# Matching Grease and Charge: Candidate Minibinders for a Fructose-Specific PTS Protein

The target is the PTS system fructose-specific EIIABC component from Bacteria, or possibly one domain of it; such proteins take part in bacterial sugar uptake. The site poses a mixed chemical problem. Greasy side chains form a patch that rewards burial of nonpolar surface, yet arginine, lysine, and glutamate residues lie among and around them. A binder must cover the first without leaving the second unmatched. Structures and outcomes alike are computed here; none is measured.

Target sequence: MKLSDFVIRDSIIVDMQATTKEAAIREMVQGLNASGYLPDSEVESVIRAILGREELGSTGIGMGVAVPHTRHATLTRLIGTVALSRRGVDFAALDGDPVNIFFLLVSPQNQPGDHLRALENISRHLKDERFVSFLRQADDKAQVVQVLEDADQNTL

Starting binder, 75 residues: QKEEEERKKSRILFRFIIEEMKEFFIEEGFSEKDFDEMIEEFFKKHGITYYGFPVDDMSEFLDDFLERLEELKKQ

Modelled complex:
């Protein structure tokens, strides 16, 4: 499972406007909707599902990174996006710091292996300081895409 | 100091994935106790220790988890 397989390029947010957890999740899910990968009728239910998962424990795992995610019944493939925040988002991260990098993932309900493998892939690359640093420095969608492709090819 | 920070990052990310596996296991209708026993078995199999998480990715660990989950669902 490659990062570029599920990250929807047109949905990438280079400078998030939201500053709170709910607003950040809404901005990202609305980006997936605007890119054509999530129907209008599913936007609110996906937002609510992600917030419900966050109540079980923040996905703001530290290092300025959060991985908001859920499984959803009507999807037939994994979709996701990357969002960068210059000002930082109060995401109730486990280390108490603002979040600047988001990986959002929405997965088919009946594809548990793919969901967990996507999360593992994200987690594995987050160990690499170069990956995180290059994402922080990205100025546009094309640069974010390049970082993801380089990570997938192990050429960072 | 850098090595200690890198080990801390690795533990955080490892715990993240383990907790996600646990939440999924429980959603499938299995108990937390059964998850804990299974994970202890997998830790022994994969040589995971307190000071040395032995792998940079969890691909084989995840393979074993998903295989075990499918076996349990057939029972």

In the starting model, helix 1 of the binder supplies most of the interface. Its Ile12, Leu13, Phe16 and Ile17 cover target residues including Ile61, Met63, Val67 and Leu119, while Glu20, Glu27 and Glu28 pair with target Arg53 and Arg71. Helix 3 adds Leu62, Phe65 and Leu66 near target Leu116 and Gly113, and Asp63 pairs with target Arg117. This design is the first running best.

## 1. E6Q and D57E

If the binder takes on E6Q and D57E, its engagement with the target will likely be preserved, and the running best stays as it was. Glu6, early in helix 1, sits near target Glu129, a like charge; Gln6 forms a hydrogen bond with it instead. Residue 57, in a loop, has no lasting target contact in either form. Relieving one repulsion at the edge probably matters little to the whole.

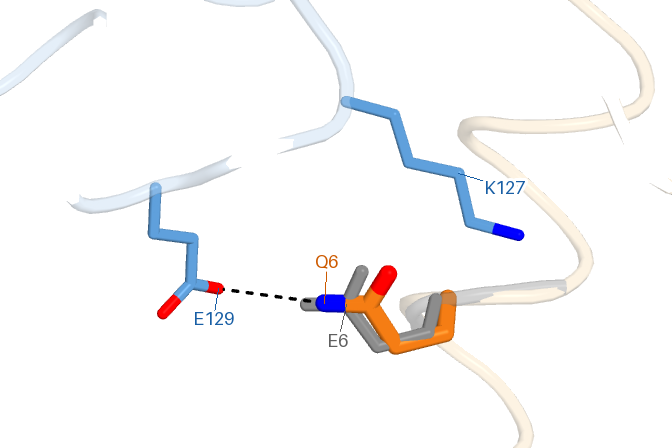
Close-up of E6Q with target Lys127 and Glu129; the old side chain is gray, the new one orange and the target's residues blue. The close-ups each come from a single predicted structure, whose polar contacts are dashed; the text counts only contacts that most of the models share.

## 2. F53I

What is modeled in this case is F53I, and it appears to leave binding to the target essentially unaffected, so it is not carried forward. Position 53 lies in a binder loop, and neither Phe53 nor Ile53 keeps a contact with the target. The exchange of an aromatic side chain for a smaller aliphatic one therefore has no direct route to the interface.

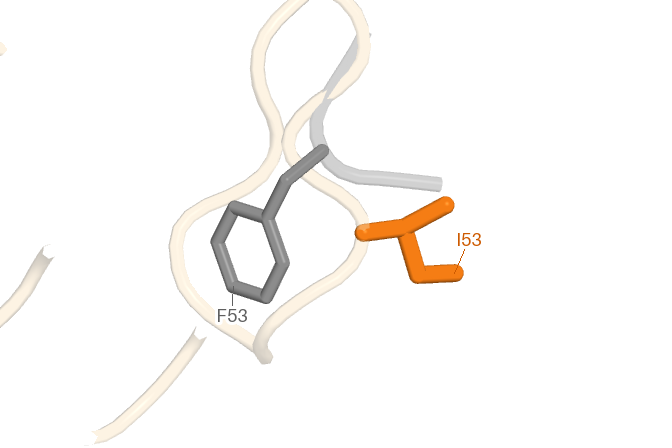
Close-up of F53I, where no target residue is close enough to be drawn.

## 3. S10P

Once the S10P variant is considered, binding of the binder to the target is expected to decrease relative to the running best, which is retained. Position 10 is in helix 1 and has only a marginal contact with target Lys127 before and after. The visible loss is next door, where binder Leu13 no longer reaches target Met63. Proline fits poorly inside a helix, so a disturbed helix 1 is a plausible cause.

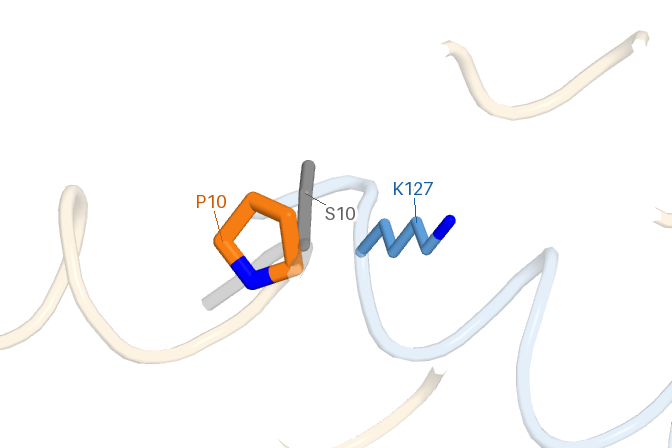
Close-up of S10P with target Lys127.

## 4. I17L and E19K

If the binder takes on I17L and E19K, its engagement with the target will likely be enhanced, and both substitutions enter the running best. Leu17, in helix 1, keeps the contacts that Ile17 made with target Leu119, Glu120 and Ser123. Glu19 had no lasting contact, whereas Lys19 lies near target Arg53, a like charge that would not be expected to help. The contacts do not explain the gain, and the pair cannot be separated here.

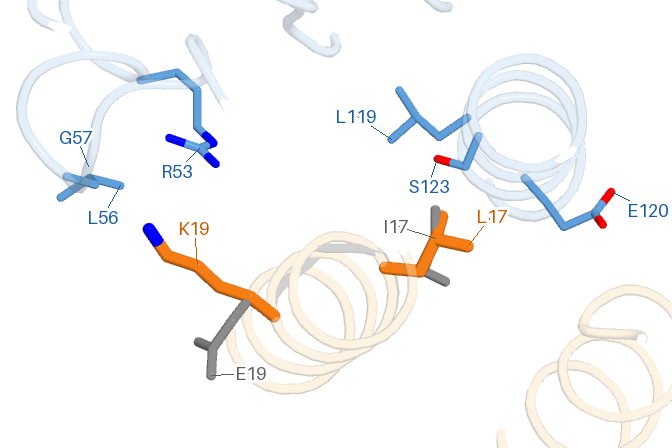
Close-up of I17L and E19K with target Arg53, Leu56, Gly57, Leu119, Glu120 and Ser123.

## 5. F24V

What is modeled in this case is F24V, and it appears to enhance binding to the target, making Val24 part of the running best. In helix 1, Phe24 lies against target Arg71, Pro112 and Leu116. Val24 keeps the first and last of these but gives up Pro112, while neighboring Glu23 gains a contact with target Arg53. The smaller side chain may simply suit the space better, even with one contact fewer of its own.

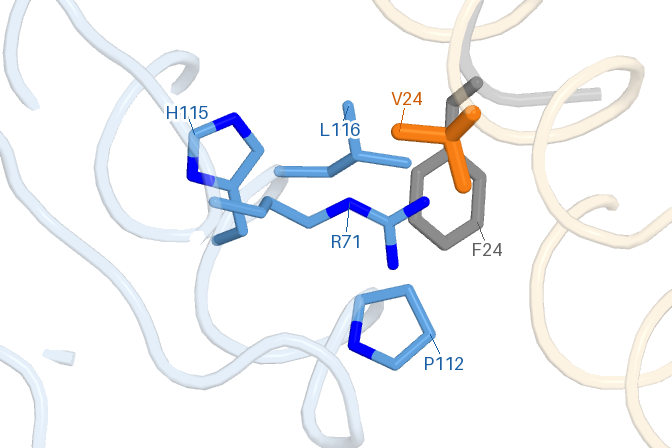
Close-up of F24V with target Arg71, Pro112, His115 and Leu116.

## 6. L17I

Once the L17I variant is considered, binding of the binder to the target is expected to stay about level with the running best, which keeps Leu17. This substitution restores the original isoleucine, and both side chains touch target Leu119, Glu120 and Ser123. The two are similar in size and equally nonpolar, which probably makes them interchangeable here. It also leaves open how much Leu17 contributed to the earlier gain.

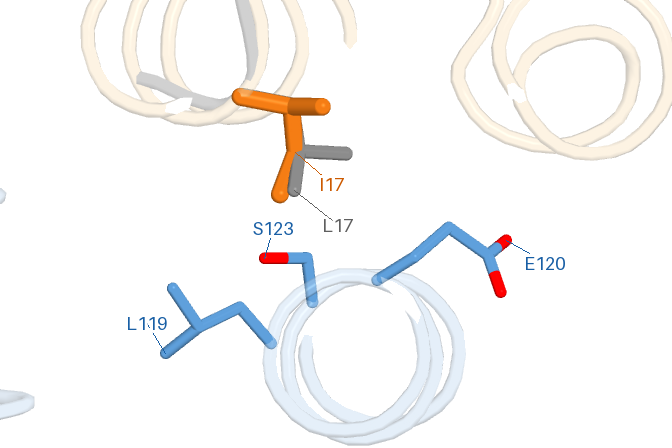
Close-up of L17I with target Leu119, Glu120 and Ser123.

## 7. M21N and L66W

If the binder takes on M21N and L66W, its engagement with the target will likely be severely impaired, and neither is kept. In helix 1, Asn21 still touches target Leu116, as Met21 did. In helix 3, Trp66 trades Leu66's contact with target Arg117 for Pro112 and Leu116, while binder Leu62 and Phe65 both lose Leu116. A polar residue against leucine and a bulky one in helix 3 are both plausible culprits; the model does not separate them.

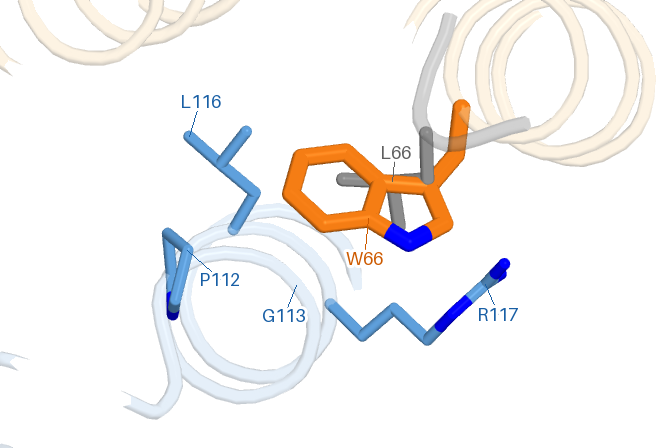
Close-up of L66W with target Pro112, Gly113, Leu116 and Arg117.

## 8. D56E

What is modeled in this case is D56E, and it appears to leave binding to the target nearly unaffected, so Asp56 remains. Asp56, in a loop, has only a slight contact with target Lys127; the longer Glu56 forms a salt bridge with it. The charges are well matched, yet the predicted ranking does not follow. One added ion pair may bring too little net benefit to register.

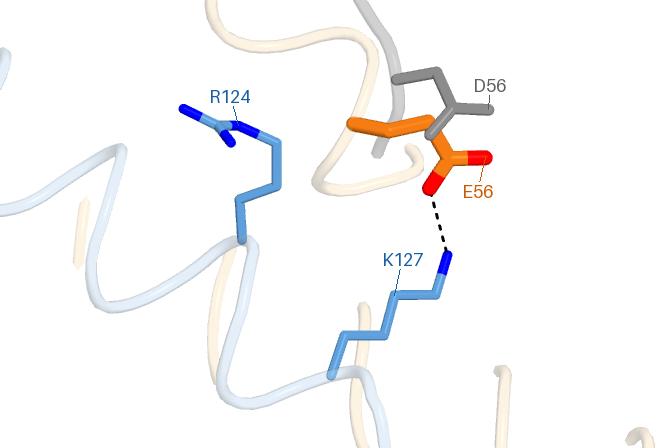
Close-up of D56E with target Arg124 and Lys127.

## 9. E23D, L62N and L66G

Once the variant with E23D, L62N and L66G is considered, binding of the binder to the target is expected to decrease relative to the running best, which is unchanged. Asp23, in helix 1, keeps the salt bridge with target Arg53 but loses Glu23's packing. In helix 3, Asn62 hydrogen-bonds to the backbone of target Leu116 but no longer touches Arg117, and Gly66 loses Leu66's contacts with Gly113 and Arg117. Lost nonpolar surface is the likely theme, though the three effects are not isolated.

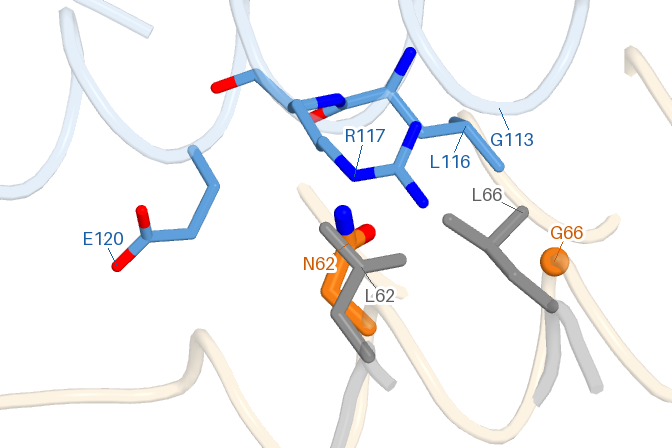
Close-up of L62N and L66G with target Gly113, Leu116, Arg117 and Glu120.

## 10. E20Y, V24L and E27D

If the binder takes on E20Y, V24L and E27D, its engagement with the target will likely be greatly impaired, and all three are set aside. All lie in helix 1. Glu20 pairs with target Arg53 and hydrogen-bonds to His69; Tyr20 has neither link, despite new contacts with His115 and Leu116. Leu24 exchanges Leu116 for Pro112, and Asp27 keeps the salt bridge with Arg71. Loss of the charge at position 20 may contribute, but the combination hides each share.

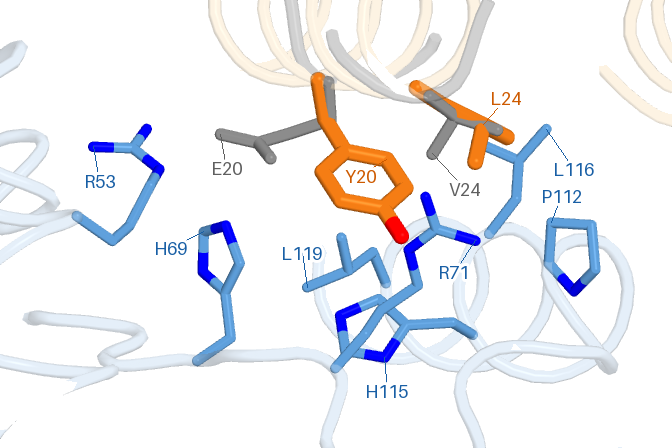
Close-up of E20Y and V24L with target Arg53, His69, Arg71, Pro112, His115, Leu116 and Leu119.

## 11. F16Y and L69Y

What is modeled in this case is F16Y with L69Y, and it appears to impair binding to the target, leaving the running best in place. Phe16, in helix 1, fills a pocket lined by target Ile61, Val67, His69 and Leu119. Tyr16 gains a hydrogen bond to His69 but loses Val67 and Leu119, and binder Leu17 also loses Leu119. Tyr69, in helix 3, newly touches Pro112. The added hydroxyl may be poorly suited to greasy surroundings, though L69Y could also play a part.

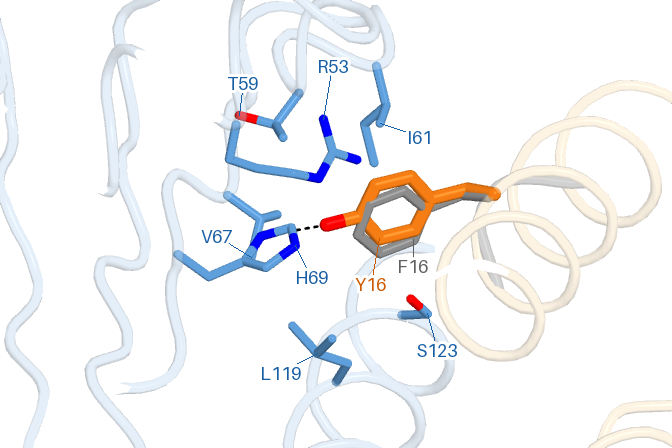
Close-up of F16Y with target Arg53, Thr59, Ile61, Val67, His69, Leu119 and Ser123.

## 12. E28M

Once the E28M variant is considered, binding of the binder to the target is expected to stay roughly level with the running best, and Glu28 is retained. In helix 1, Glu28 forms a salt bridge with target Arg71; Met28 gives this up for a faint contact with Pro112. Binder Glu27 also pairs with Arg71 in the running best, so the second acid may be partly redundant.

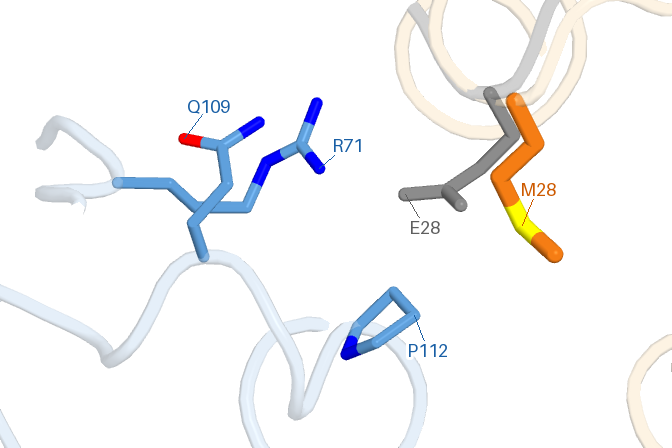
Close-up of E28M with target Arg71, Gln109 and Pro112.

## 13. K9P and F16Y

If the binder takes on K9P and F16Y, its engagement with the target will likely be impaired, and neither is adopted. In helix 1, Lys9 touches target Met63 and pairs with Glu129; Pro9 keeps Met63 and adds Ile61 but cannot form the salt bridge. Tyr16 turns to target Ser58 and Thr59, abandoning all of Phe16's former contacts. Lost charge, a helix-unfriendly proline and the tyrosine may each contribute.

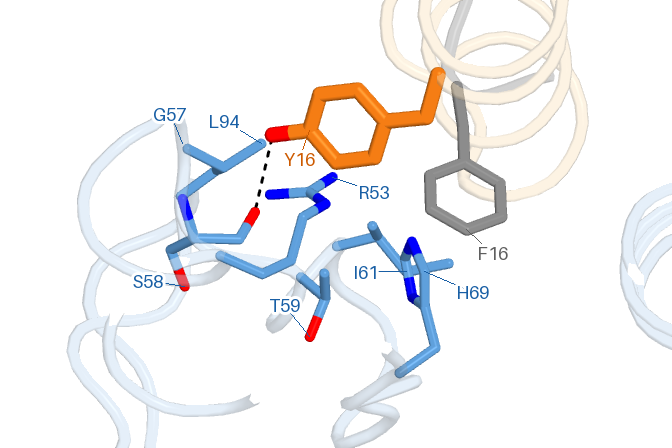
Close-up of F16Y with target Arg53, Gly57, Ser58, Thr59, Ile61, His69 and Leu94.

## 14. K9Q, E20V and L66Y

What is modeled in this case is K9Q, E20V and L66Y together, and it appears to impair binding to the target, so the running best stands. Gln9 still touches target Met63 but loses the salt bridge with Glu129. Val20 contacts Leu116 and Leu119 but not Arg53 or His69, although binder Glu23 picks up a hydrogen bond to His69. In helix 3, Tyr66 keeps Gly113 and loses Arg117. Two salt bridges vanish at once, a reasonable but unproven explanation.

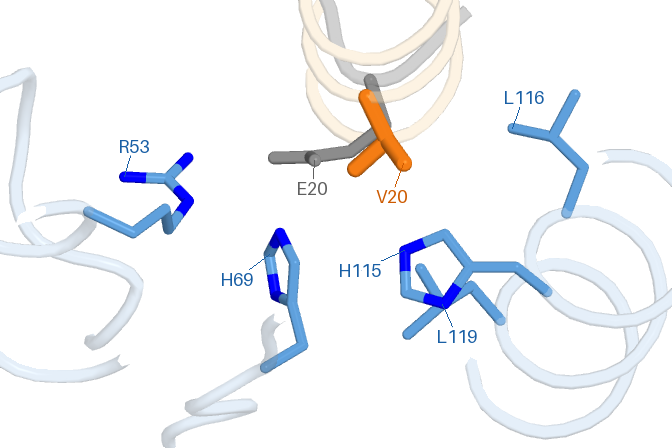
Close-up of E20V with target Arg53, His69, His115, Leu116 and Leu119.

## 15. L62D

Once the L62D variant is considered, binding of the binder to the target is expected to decrease sharply relative to the running best, which keeps Leu62. In helix 3, Leu62 covers target Leu116, Arg117 and Glu120. Asp62 loses that packing and places a negative charge close to Glu120. Because this substitution stands alone, the predicted loss belongs to it, and the combination of lost grease and like charge probably accounts for it.

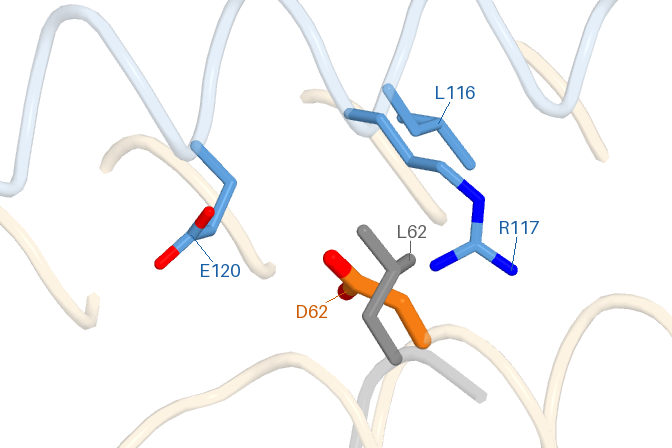
Close-up of L62D with target Leu116, Arg117 and Glu120.

## 16. F16Y and E23D

If the binder takes on F16Y and E23D, its engagement with the target will likely be impaired, and both are dropped. Tyr16 hydrogen-bonds to target His69 but loses Ile61, Val67 and Leu119. Asp23, also in helix 1, loses both the packing and the salt bridge that Glu23 has with Arg53. The hydrogen bond probably does not repay the lost nonpolar contact, though the shorter acid may share the blame.

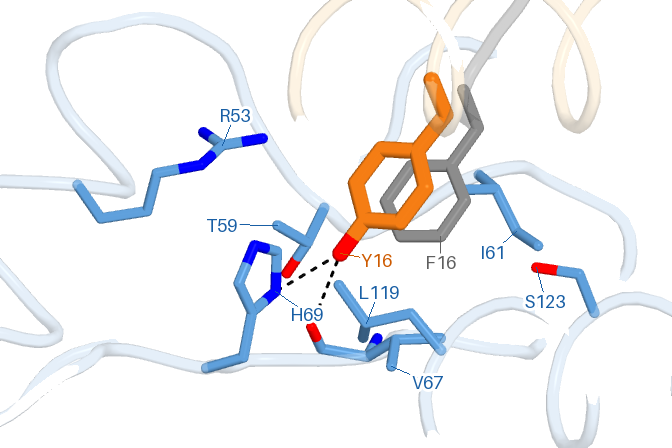
Close-up of F16Y with target Arg53, Thr59, Ile61, Val67, His69, Leu119 and Ser123.

## 17. E23I, M38I and F42V

What is modeled in this case is E23I, M38I and F42V together, and it appears to enhance binding to the target; all three join the running best. Ile23, in helix 1, gives up the salt bridge with target Arg53 but still lies against it and adds Leu56. Residues 38 and 42, in helix 2, touch no target residue before or after. The new nonpolar contact may help, but no variant isolates it from the helix 2 changes.

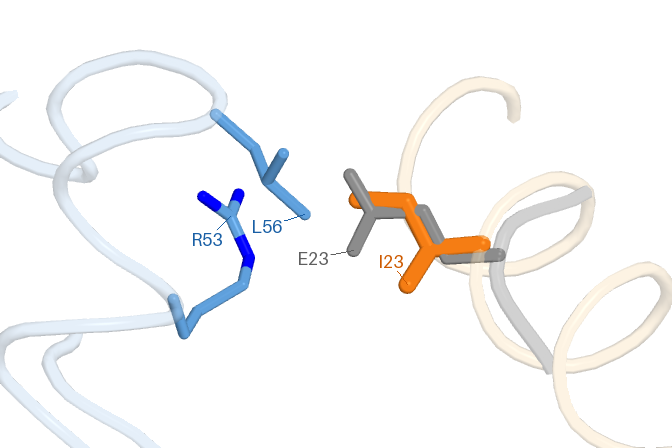
Close-up of E23I with target Arg53 and Leu56.

## 18. E40R

Once the E40R variant is considered, binding of the binder to the target is expected to stay about level with the running best, which retains Glu40. Position 40 is in helix 2, and neither the acid nor the arginine makes a lasting target contact. Even a full reversal of charge probably counts for little this far from the interface.

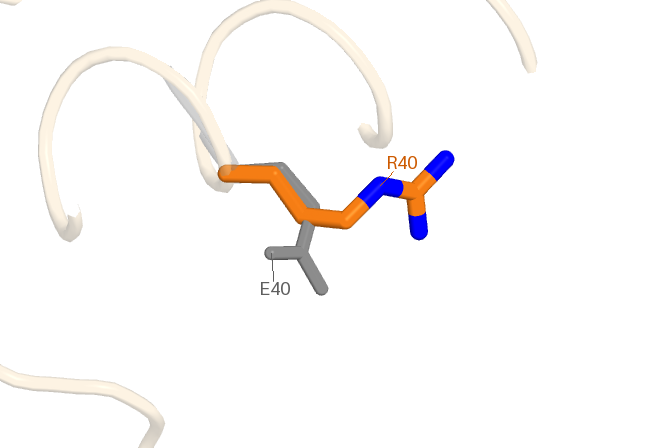
Close-up of E40R, where no target residue is close enough to be drawn.

## 19. K9V, L13G and S59P

If the binder takes on K9V, L13G and S59P, its engagement with the target will likely be impaired, and none is carried forward. In helix 1, Val9 exchanges target Met63 for Lys127, while Gly13 keeps only a trace of Leu13's contacts with Met63, Ser123, Leu126 and Lys127. In helix 3, the backbone hydrogen bond from residue 59 to Glu120 gives way to packing by Pro59. The missing leucine side chain is a likely contributor, but not an isolated one.

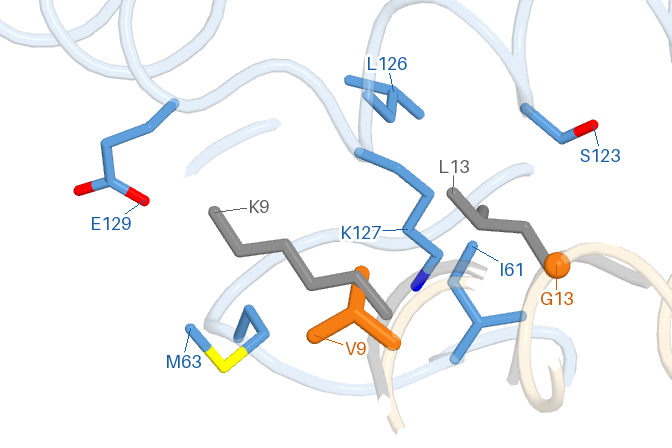
Close-up of L13G and K9V with target Ile61, Met63, Ser123, Leu126, Lys127 and Glu129.

## The final design and what the site favors

The overall best design carries I17L, E19K, E23I, F24V, M38I and F42V, and is predicted to bind far better than the starting binder.

Final binder: QKEEEERKKSRILFRFLIKEMKIVFIEEGFSEKDFDEIIEEVFKKHGITYYGFPVDDMSEFLDDFLERLEELKKQ

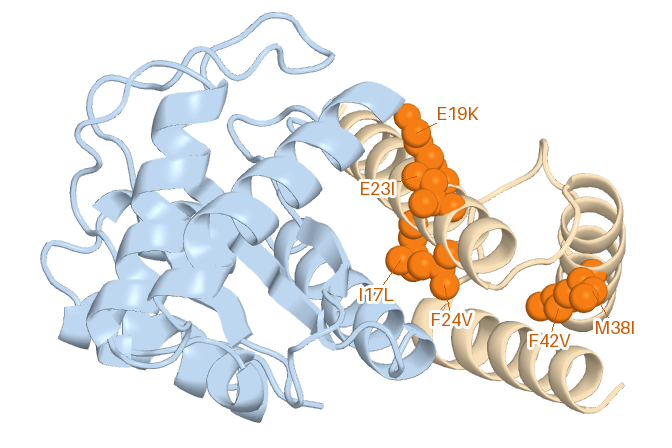
The whole final complex, with the target pale blue, the binder pale orange, and the side chains that differ from the start as orange spheres.

The predictions favor a nonpolar stripe along helix 1, flanked by acids. Leu13 and Phe16 cover the target's greasy patch; glycine at 13 and tyrosine at 16 appear only in weaker candidates, always alongside other substitutions. Position 17 accepts leucine or isoleucine. At position 24, valine is favored over phenylalanine by a direct comparison. Isoleucine at 23 belongs to a favorable combination, while aspartate there appears only in unfavorable ones.

Charge matters where it has a partner. Glu20 faces target Arg53 and His69, and its tyrosine and valine replacements both occur in weaker combinations. Glu27 meets Arg71, whereas Glu28 seems dispensable. Lys9 is best left alone on present evidence, though its replacements were never tested singly.

On helix 3, Leu62 has the clearest support: aspartate alone is predicted to be very damaging. Leucine also looks safest at 66, where tryptophan, glycine and tyrosine all came in losing combinations. Proline within helix 1 is best avoided, most clearly at position 10. Changes at positions without lasting target contact, such as 40 and 53, offer little predicted return, and even a new salt bridge from position 56 earns none. The site, in short, appears to want well-fitted nonpolar side chains first, and acids where its arginines can meet them.